Client: The surface to consider is the part of the HEPN AbiJ-N-terminal domain-containing protein, from Bradyrhizobium, that a 66-residue minibinder covers. It is mostly helical, with strand and loop segments alongside.
Target sequence: MASRRRNAGEWDASLRSVFEAPCARAGQVNDVYTYDEIPEGLRTQVVHIWGDTIGIPYVTSGPRGTTQKIQSTYQQIAKILRREYRVFTLTETNRDPDEDRHTFDELKLWFLTEGNTDRVLDAIELTARKIERVCSRHDYISPRRNNEELCKDAIAELNIRFKENGVGYQYSDGSIIRVDSQLIHTESVIPALTVLRDPAFERRRAVLDSAS
Starting binder: MGLPVDPSMSPAERERAEVAFVPRLFRIFQRYLRRRGRLREANGPAFVEALRTDPGFLREMDRALR

Co-folded model of the target and the binder:
């Protein structure tokens, strides 16, 4: 019976626990994740991942133009974040806001010190997307691996570091997602289907469609 | 827009399609809350409640599934 459900996509392994006695599965079988902070150690590990993939300006060696490409990548990330947060610079520094050559240092300092978890997750999400793009262009070929392998290893490490630090987020398919214990996910399937199967649900959506 | 089922599906095919649809909606819910700075609230109970009572989420579902 359970094996028929394990081909229901990414949920098949977790669905087996849905059909056990309800009271025996209260989340006590799993470690408690945190969602309210990104620890300093994890942020440091993420910056190491940036250096291994995107690079560090004036440190990472490569073909002509490598430093400018690295700087441009961090400038694109910082520009998106500055615009989103309605600021001219991400850090309170004495730097001239017109000097973009130090954008990596600005982004790094801000990322390591930002107190708003959602903003820290913004940076992780954007940089992970950039890492995937940089690696797919074969710009940073190592002697022992191609860029595709580098990209996969970096994303896998990011996700391992989330788990290692007990932080309940993961990067998947271009986005940061919240992960709960397997039990929490399966507890939601039946109630969600109950709502979706209710004829009132479709009537409510029809009303929303007709509103201007 | 309802569940991704039709009358020609066997009961097993229908159940599989319905079950697979839930995680797709849950990811849409997570993105919806993410854009609002509320990703840490995006658990299963909140998702079910939003399906019942949050017209903003329902509009986002329709947009994302288009």
């Amino acid at each position: 019976m359970a094996s028929r459900r394990r081909n229901a996509g990414e949920w098949d392994a977790s669905l087996r626990s849905v059909f056990e006695a309800p009271c025996a599965r209260a989340g006590q079988v799993n470690d408690v994740y945190t969602y309210d902070e990104i620890p300093e150690g994890l942020r440091t590990q993420v910056v190491h991942i940036w250096g291994d993939t995107i690079g560090i300006p004036y440190v990472t060696s490569g073909p002509r133009g490598t430093t400018q490409k690295i700087q441009s990548t961090y400038q694109q990330i910082a520009k998106i974040l500055r615009r989103e947060y309605r600021v001219f610079t991400l850090t309170e520094t004495n730097r001239d806001p017109d000097e973009d050559r130090h954008t990596f240092d600005e982004l790094k300092l801000w990322f390591l010190t930002e107190g708003n978890t959602d903003r820290v997750l913004d940076a992780i999400e954007l940089t992970a997307r950039k890492i995937e793009r940089v690696c797919s262009r074969h710009d940073y070929i190592s002697p022992r691996r191609n860029n595709e392998e580098l990209c996969k290893d970096a994303i896998a490490e990011l996700n391992i570091r989330f788990k290692e630090n007990g932080v309940g987020y993961q990067y998947s398919d271009g986005s940061i997602i919240r992960v709960d214990s397997q039990l929490i996910h399966t507890e939601s399937v039946i109630p969600a289907l109950t709502v979706l199967r209710d004829p009132a649900f479709e009537r409510r959506r029809a009303v929303l469609d007709s509103a201007s | 827009m309802g569940l991704p089922v039709d009358p020609s599906m066997s009961p097993a095919e229908r159940e599989r399609a319905e079950v697979a649809f839930v995680p797709r909606l849950f990811r849409i819910f997570q993105r919806y809350l993410r854009r609002r700075g509320r990703l840490r609230e995006a658990n299963g109970p909140a998702f079910v409640e939003a399906l019942r009572t949050d017209p903003g989420f329902l509009r986002e579902m329709d947009r994302a599934l288009r």
What does this surface offer a binder?

Consultant: Three kinds of ground. One is greasy and helical, built from the target's V189, A192, L193, V195, L196, F201 and L208. The binder's V22, L25, F47, V48, L51 and L58 lie against it. The second is acidic: the target's D118, D122 and E125, which face the binder's R34, with D36 nearby. The third is a strand edge around the target's Y169, I176, I177 and R178, met by the binder's Q30, L39 and R40. Positive charges, R197 and R205, sit among the helices. Structures and rankings here are all computed, and nothing is measured, so whether any of these designs truly binds is unknown. The starting binder is the first parent.

Client: Take L25→E/R34→H, both in the binder's first helix.

Consultant: This mutant ranks far lower than the parent, which stays. In the parent, L25 rests against the target's L196, while R34 forms salt bridges with D122 and E125 and its side chain hydrogen-bonds to the backbone of L121. The model settles on no reliable position for either new side chain, so the replacement contacts can't be read. A likely reason is charge: glutamate puts a negative group beside a greasy leucine, and histidine is a weaker positive partner for acids than arginine. The two effects can't be separated.

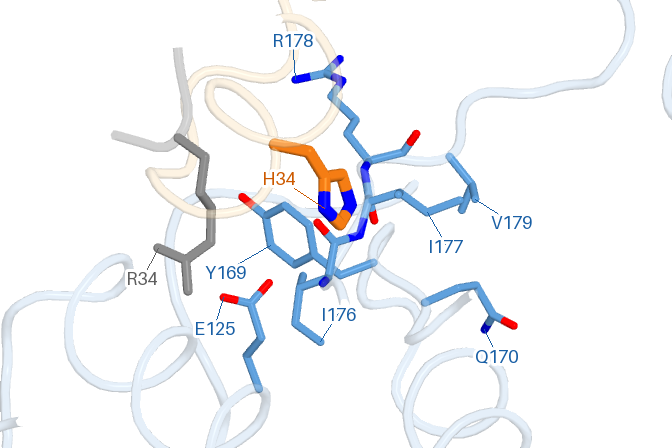
Close-up of R34→H laid onto the earlier design's pose, with the old side chain in gray, the new one in orange and the target's E125, Y169, Q170, I176, I177, R178 and V179 in blue. Here and below, any dashes link polar atoms that lie close in one sampled model; some don't hold up in repeat predictions, and the text doesn't count them.

Client: What about L58→F, in the third helix?

Consultant: The modelled interaction gets weaker, and the parent is kept. L58 touches the target's F201 and L208. F58 keeps both and adds R204, but the binder's L51 loses its contact with F201. The new residue's own contacts don't explain the drop. Perhaps the bulkier ring crowds its neighbors.

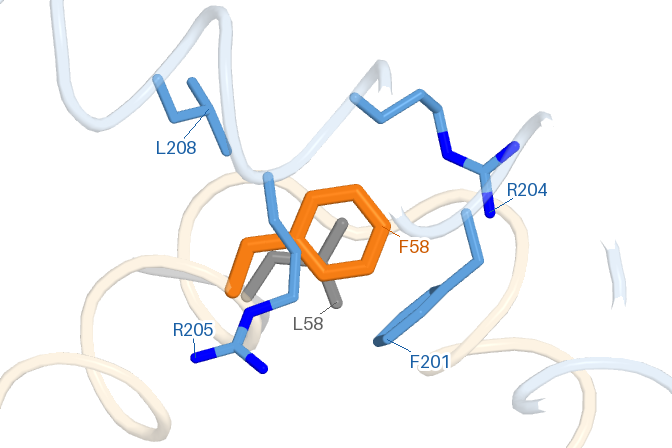
Close-up of L58→F with the target's F201, R204, R205 and L208.

Client: And Q30→E, in the first helix, facing the strand edge?

Consultant: Predicted affinity is essentially unchanged, so the parent remains. Q30 touches the target's I177 and R178, and its side chain hydrogen-bonds to the backbone of R178. E30 gives these up for a hydrogen bond to S181. Around it, the binder's E18, P23 and F47 gain contacts with L193, H185 and S188, while V48 loses A192 and L51 loses F201. One inference is that either polar side chain can find a hydrogen bond here, so the exchange roughly balances.

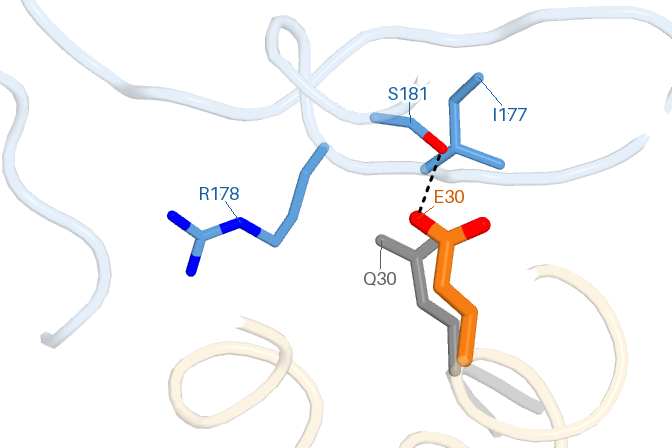
Close-up of Q30→E with the target's I177, R178 and S181.

Client: Consider Q30→H/L51→V, the second mutation being in helix 2.

Consultant: This mutant is less likely to bind, by the model, and doesn't replace the parent. L51 fills space against the target's A192, V195 and F201, and its backbone hydrogen-bonds to R204. Neither H30 nor V51 gets a dependable position, so their contacts remain unknown. Valine is smaller than leucine and may fill the greasy pocket less fully, but the histidine could be just as responsible.

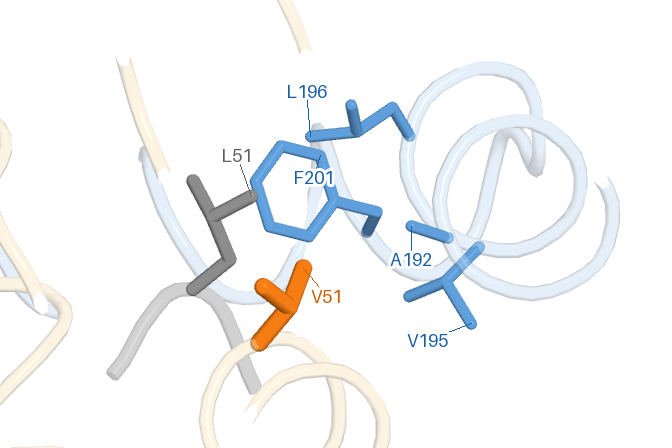
Close-up of L51→V with the target's A192, V195, L196 and F201.

Client: G37→R places a positive charge in the loop near the target's D118. How does it fare?

Consultant: It ranks far below the parent, which carries on. G37 makes only slight contact with D118, and the model can't place R37 with confidence. Opposite charges alone would favor the change, so charge doesn't account for the result. Size might: a long side chain now has to fit where there was none.

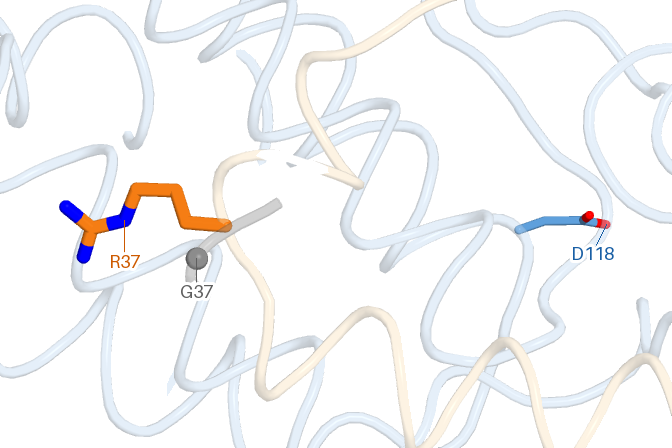
Close-up of G37→R with the target's D118.

Client: Now L39→S/L58→F, pairing a loop position with one in helix 3.

Consultant: The mutations together are predicted to destabilize the complex, and the parent is unchanged. L39 lies against the target's Y169 and R178. S39 leaves Y169 but touches I177, and it hydrogen-bonds to the backbones of I176 and R178. F58 reaches F201, R204, R205 and L208. Elsewhere, the binder's R34 gains a salt bridge with D173 but loses L121, and R40 gains hydrogen bonds to the backbones of D118 and L121. So the mutant gains polar contacts and still ranks lower. L58→F already ranks lower by itself, which leaves the serine's share unclear, though its small polar side chain does offer less greasy surface to Y169.

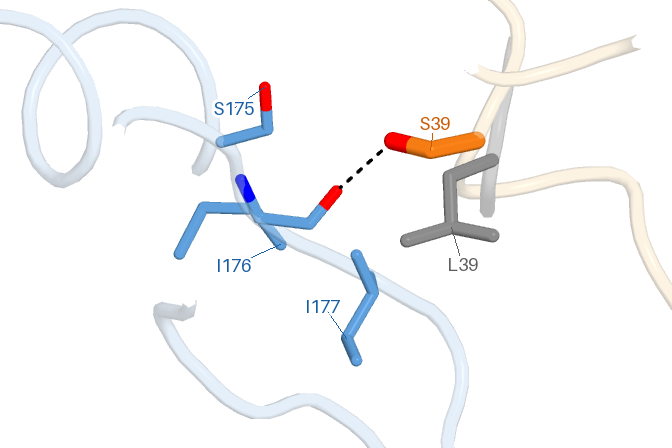
Close-up of L39→S, with the old binder laid onto the new pose and the target's S175, I176 and I177 shown.

Client: D54→W sits in a loop that seems to face away from the target. Does it matter?

Consultant: It does: the mutant ranks lower, and the parent holds its place. Neither D54 nor W54 has a steady contact with the target, and the only change listed is a gain, the binder's M61 touching R205. The contacts therefore don't explain the result. A large greasy side chain without a partner on the target may simply be a poor trade for a charged one.

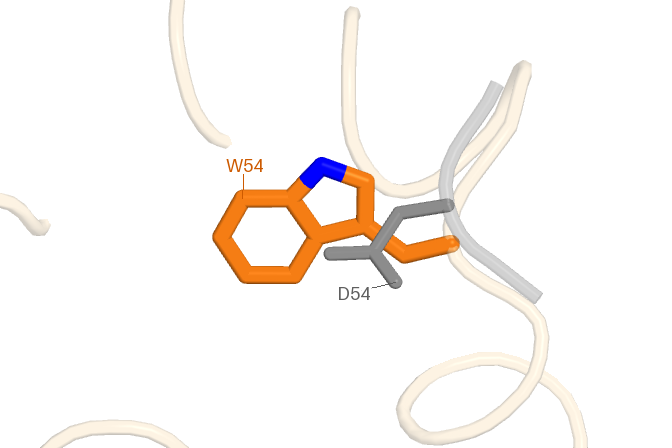
Close-up of D54→W, with no target residue close enough to be drawn.

Client: What does M1→W/L39→F do, with both mutations in loops?

Consultant: Predicted affinity increases by a wide margin, and this mutant becomes the new parent. M1 touches the target's R205; W1 adds F201 and keeps the hydrogen bond from its backbone to R205. F39 spreads over L121, Y169, I176, I177 and R178, where L39 meets only Y169 and R178, and its backbone also hydrogen-bonds to R178. The binder's A42 gains a backbone hydrogen bond to R178 as well. A fair inference is that broad aromatic rings cover more of the greasy and aromatic surface at both sites, though this mutant doesn't show which mutation contributes more.

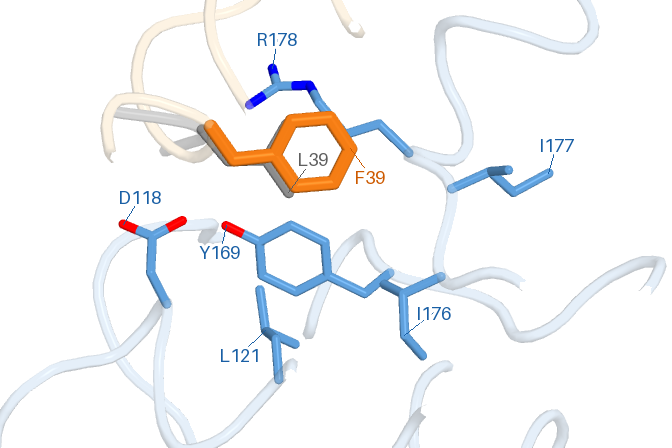
Close-up of L39→F with the target's D118, L121, Y169, I176, I177 and R178.

Client: On that new parent, R34→K/R52→G keeps the positive charge at 34 and removes the side chain at 52.

Consultant: The modelled interaction gets much weaker, so the parent stays. Its R34 holds salt bridges with the target's D118, D122 and E125. K34 has none of them and only grazes S175. G52 keeps the backbone hydrogen bond to R204 but loses contact with V195. The binder's F39 also loses its backbone hydrogen bond to R178, and L51 loses L196 and F201. Lysine has the right charge, so charge alone seems insufficient at 34: the side chain must also reach the acids. The glycine may share the blame.

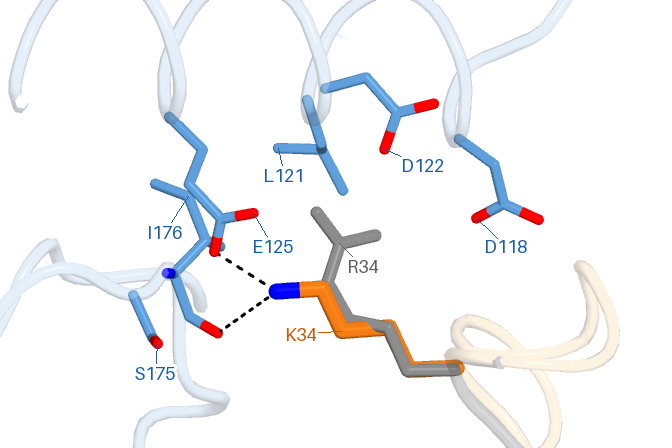
Close-up of R34→K with the target's D118, L121, D122, E125, S175 and I176.

Client: And F39→L/A42→R, two mutations in the loop by the strand edge?

Consultant: This mutant falls far down the ranking, and the parent is retained. L39 keeps the target's Y169 and the backbone hydrogen bond to R178, but loses L121, I176 and I177. A42 has a backbone hydrogen bond to R178; R42 loses it and makes only glancing contact. The binder's Q30 also gives up its hydrogen bond to D180. One plausible cause is repulsion between the new arginine and the target's R178, both positive, but the lost ring at 39 may matter as much.

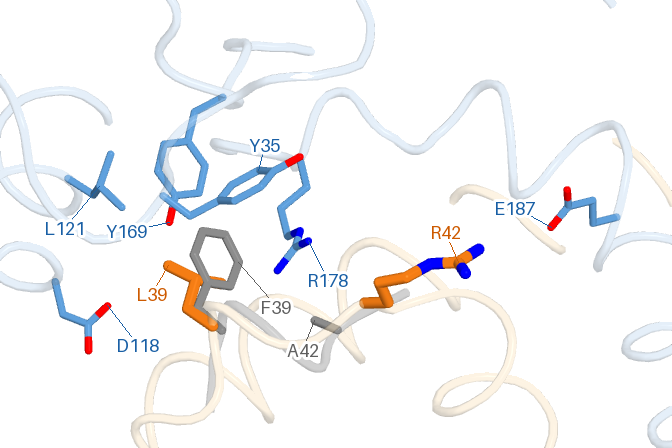
Close-up of F39→L/A42→R, with the old binder laid onto the new pose and the target's Y35, D118, L121, Y169, R178 and E187 shown.

Client: R40→A trims a charged side chain next to F39. What follows?

Consultant: The complex is predicted to be much more stable, and this mutant takes over as the parent. In the starting binder, R40 has salt bridges with the target's D36 and D118. In the parent tested here those are already gone, leaving contact with D36 and a backbone hydrogen bond to R178. A40 keeps both and adds Y35. The binder's L58 gains R205, while E18 loses L193 and L51 loses F201. As the only mutation, it earns the gain itself. Probably the small side chain sits more easily here than a long, charged one that has lost its partners.

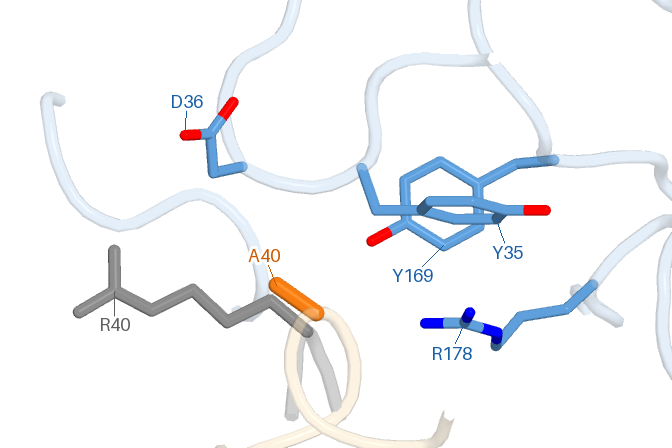
Close-up of R40→A with the target's Y35, D36, Y169 and R178.

Client: Next, F26→Y/E41→Q, one in the first helix and one in the loop.

Consultant: Much less likely to bind, by the model; the parent is kept. F26 touches the target's D180, S181 and I184. Y26 stays near S181 and I184 and even gains a hydrogen bond to D180. Residue 41 only brushes R178 before and after. Meanwhile the binder's R27 loses S181, R34 loses its salt bridge with D118, and A42 loses contact with R178. The mutation at 41 removes a negative charge near the positive R178, which may hurt, but the contacts don't settle which change is to blame.

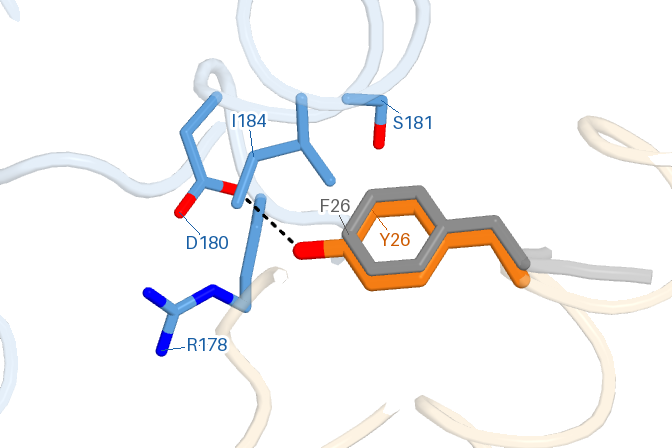
Close-up of F26→Y with the target's R178, D180, S181 and I184.

Client: What of W1→M/Q30→L?

Consultant: Predicted affinity drops sharply, and the parent survives. M1 keeps the target's R205 but loses F201. Q30 hydrogen-bonds to D180 and touches R178 and S181, whereas L30 merely skims S181. The binder's R34 also loses its salt bridge with D118. Leucine's side chain can't form a hydrogen bond, which probably counts against it beside D180, but the loss of the tryptophan can't be separated from it.

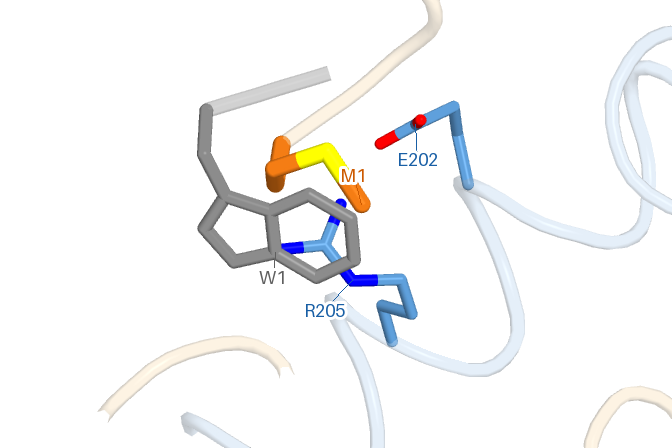
Close-up of W1→M, with the old binder laid onto the new pose and the target's E202 and R205 shown.

Client: F26→M keeps a greasy side chain at 26 without the ring. Is that enough?

Consultant: Not by the model: the mutant ranks lower, though not drastically, and the parent stands. M26 holds on to the target's I184 and picks up H185, but leaves D180 and S181. The binder's Q30 loses its hydrogen bond to D180, and R27 loses S181. Small gains by E18, V22 and F47, at L193, A192 and S188, don't make up for this. With only one mutation, the drop belongs to position 26, and the likely reason is that methionine lacks the phenylalanine's flat aromatic face.

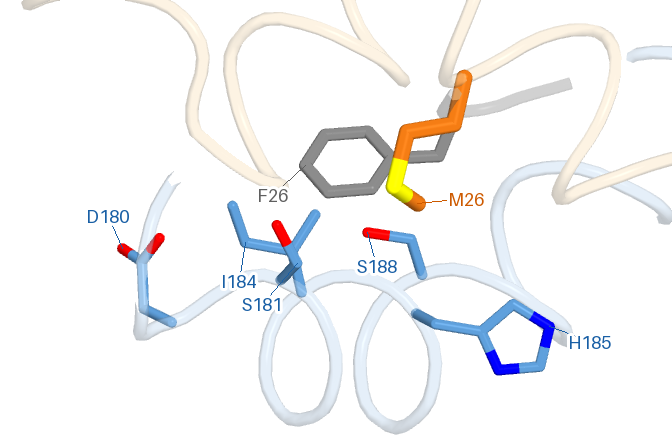
Close-up of F26→M with the target's D180, S181, I184, H185 and S188.

Client: And V22→Y/N43→Q?

Consultant: The modelled interaction weakens greatly, and the parent is not displaced. V22 touches the target's V189 and L193; Y22 keeps V189 and exchanges L193 for A192. Q43 looks better than N43 on contacts alone, gaining a hydrogen bond to R178. But the binder's E15 loses its salt bridge with R197, and F26 loses D180 and S181. Tyrosine is much larger than valine and may push the first helix out of place, though the pairing leaves that unproven.

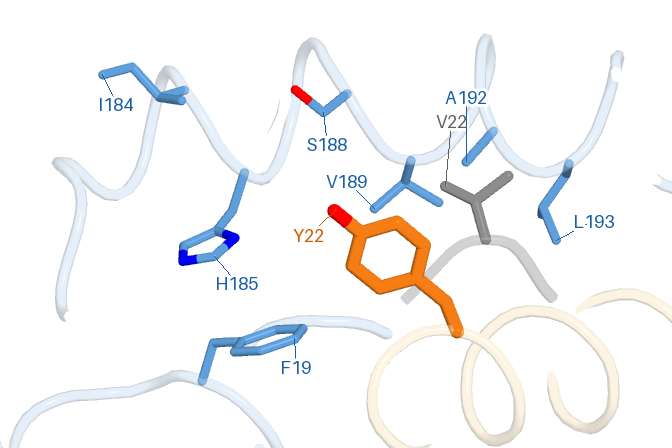
Close-up of V22→Y with the target's F19, I184, H185, S188, V189, A192 and L193.

Client: Which design stands at the end, and how does it differ from the start?

Consultant: The R40→A mutant, which carries M1→W, L39→F and R40→A. It ranks far higher than the starting binder.
Final binder: WGLPVDPSMSPAERERAEVAFVPRLFRIFQRYLRRRGRFAEANGPAFVEALRTDPGFLREMDRALR

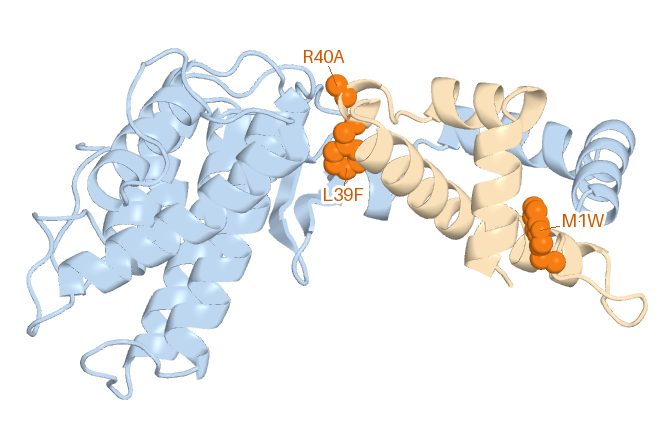
The whole final complex, with the target in pale blue, the binder in pale orange and the side chains that differ from the start as orange spheres.

Client: So what does this target want from a binder?

Consultant: The predictions favor a greasy core, an arginine among the acids and aromatic rings at the edges. Against the target's helices, V22, L25, F47, V48, L51 and L58 supply compact greasy side chains. Extra bulk at 58 is disfavored on its own; bulk at 22, a shorter side chain at 51 and a charge at 25 are suspect, since each is tried only in company.

Position 34 favors arginine, which reaches D118, D122 and E125. Histidine and lysine both accompany large drops, again alongside other mutations. E15 and E18 suit the target's positive R197, though neither is tested by mutation.

At the strand edge, phenylalanine at 39 looks best, with leucine and serine there appearing only in weaker mutants. Alanine at 40 is well supported, and a small residue at 42 seems wise beside R178. Position 26 favors phenylalanine: methionine alone ranks lower, and tyrosine falls with a partner mutation. Position 30 tolerates glutamine or glutamate, at least in the starting binder, while leucine and histidine are doubtful. Tryptophan at 1 reaches F201 as well as R205, and its gain is shared with F39.

Two cautions remain. A large side chain at G37 or D54 is disfavored even though neither position has much contact to lose. And a new hydrogen bond is no guarantee of a better ranking, as the mutants with S39, Y26 and Q43 all show.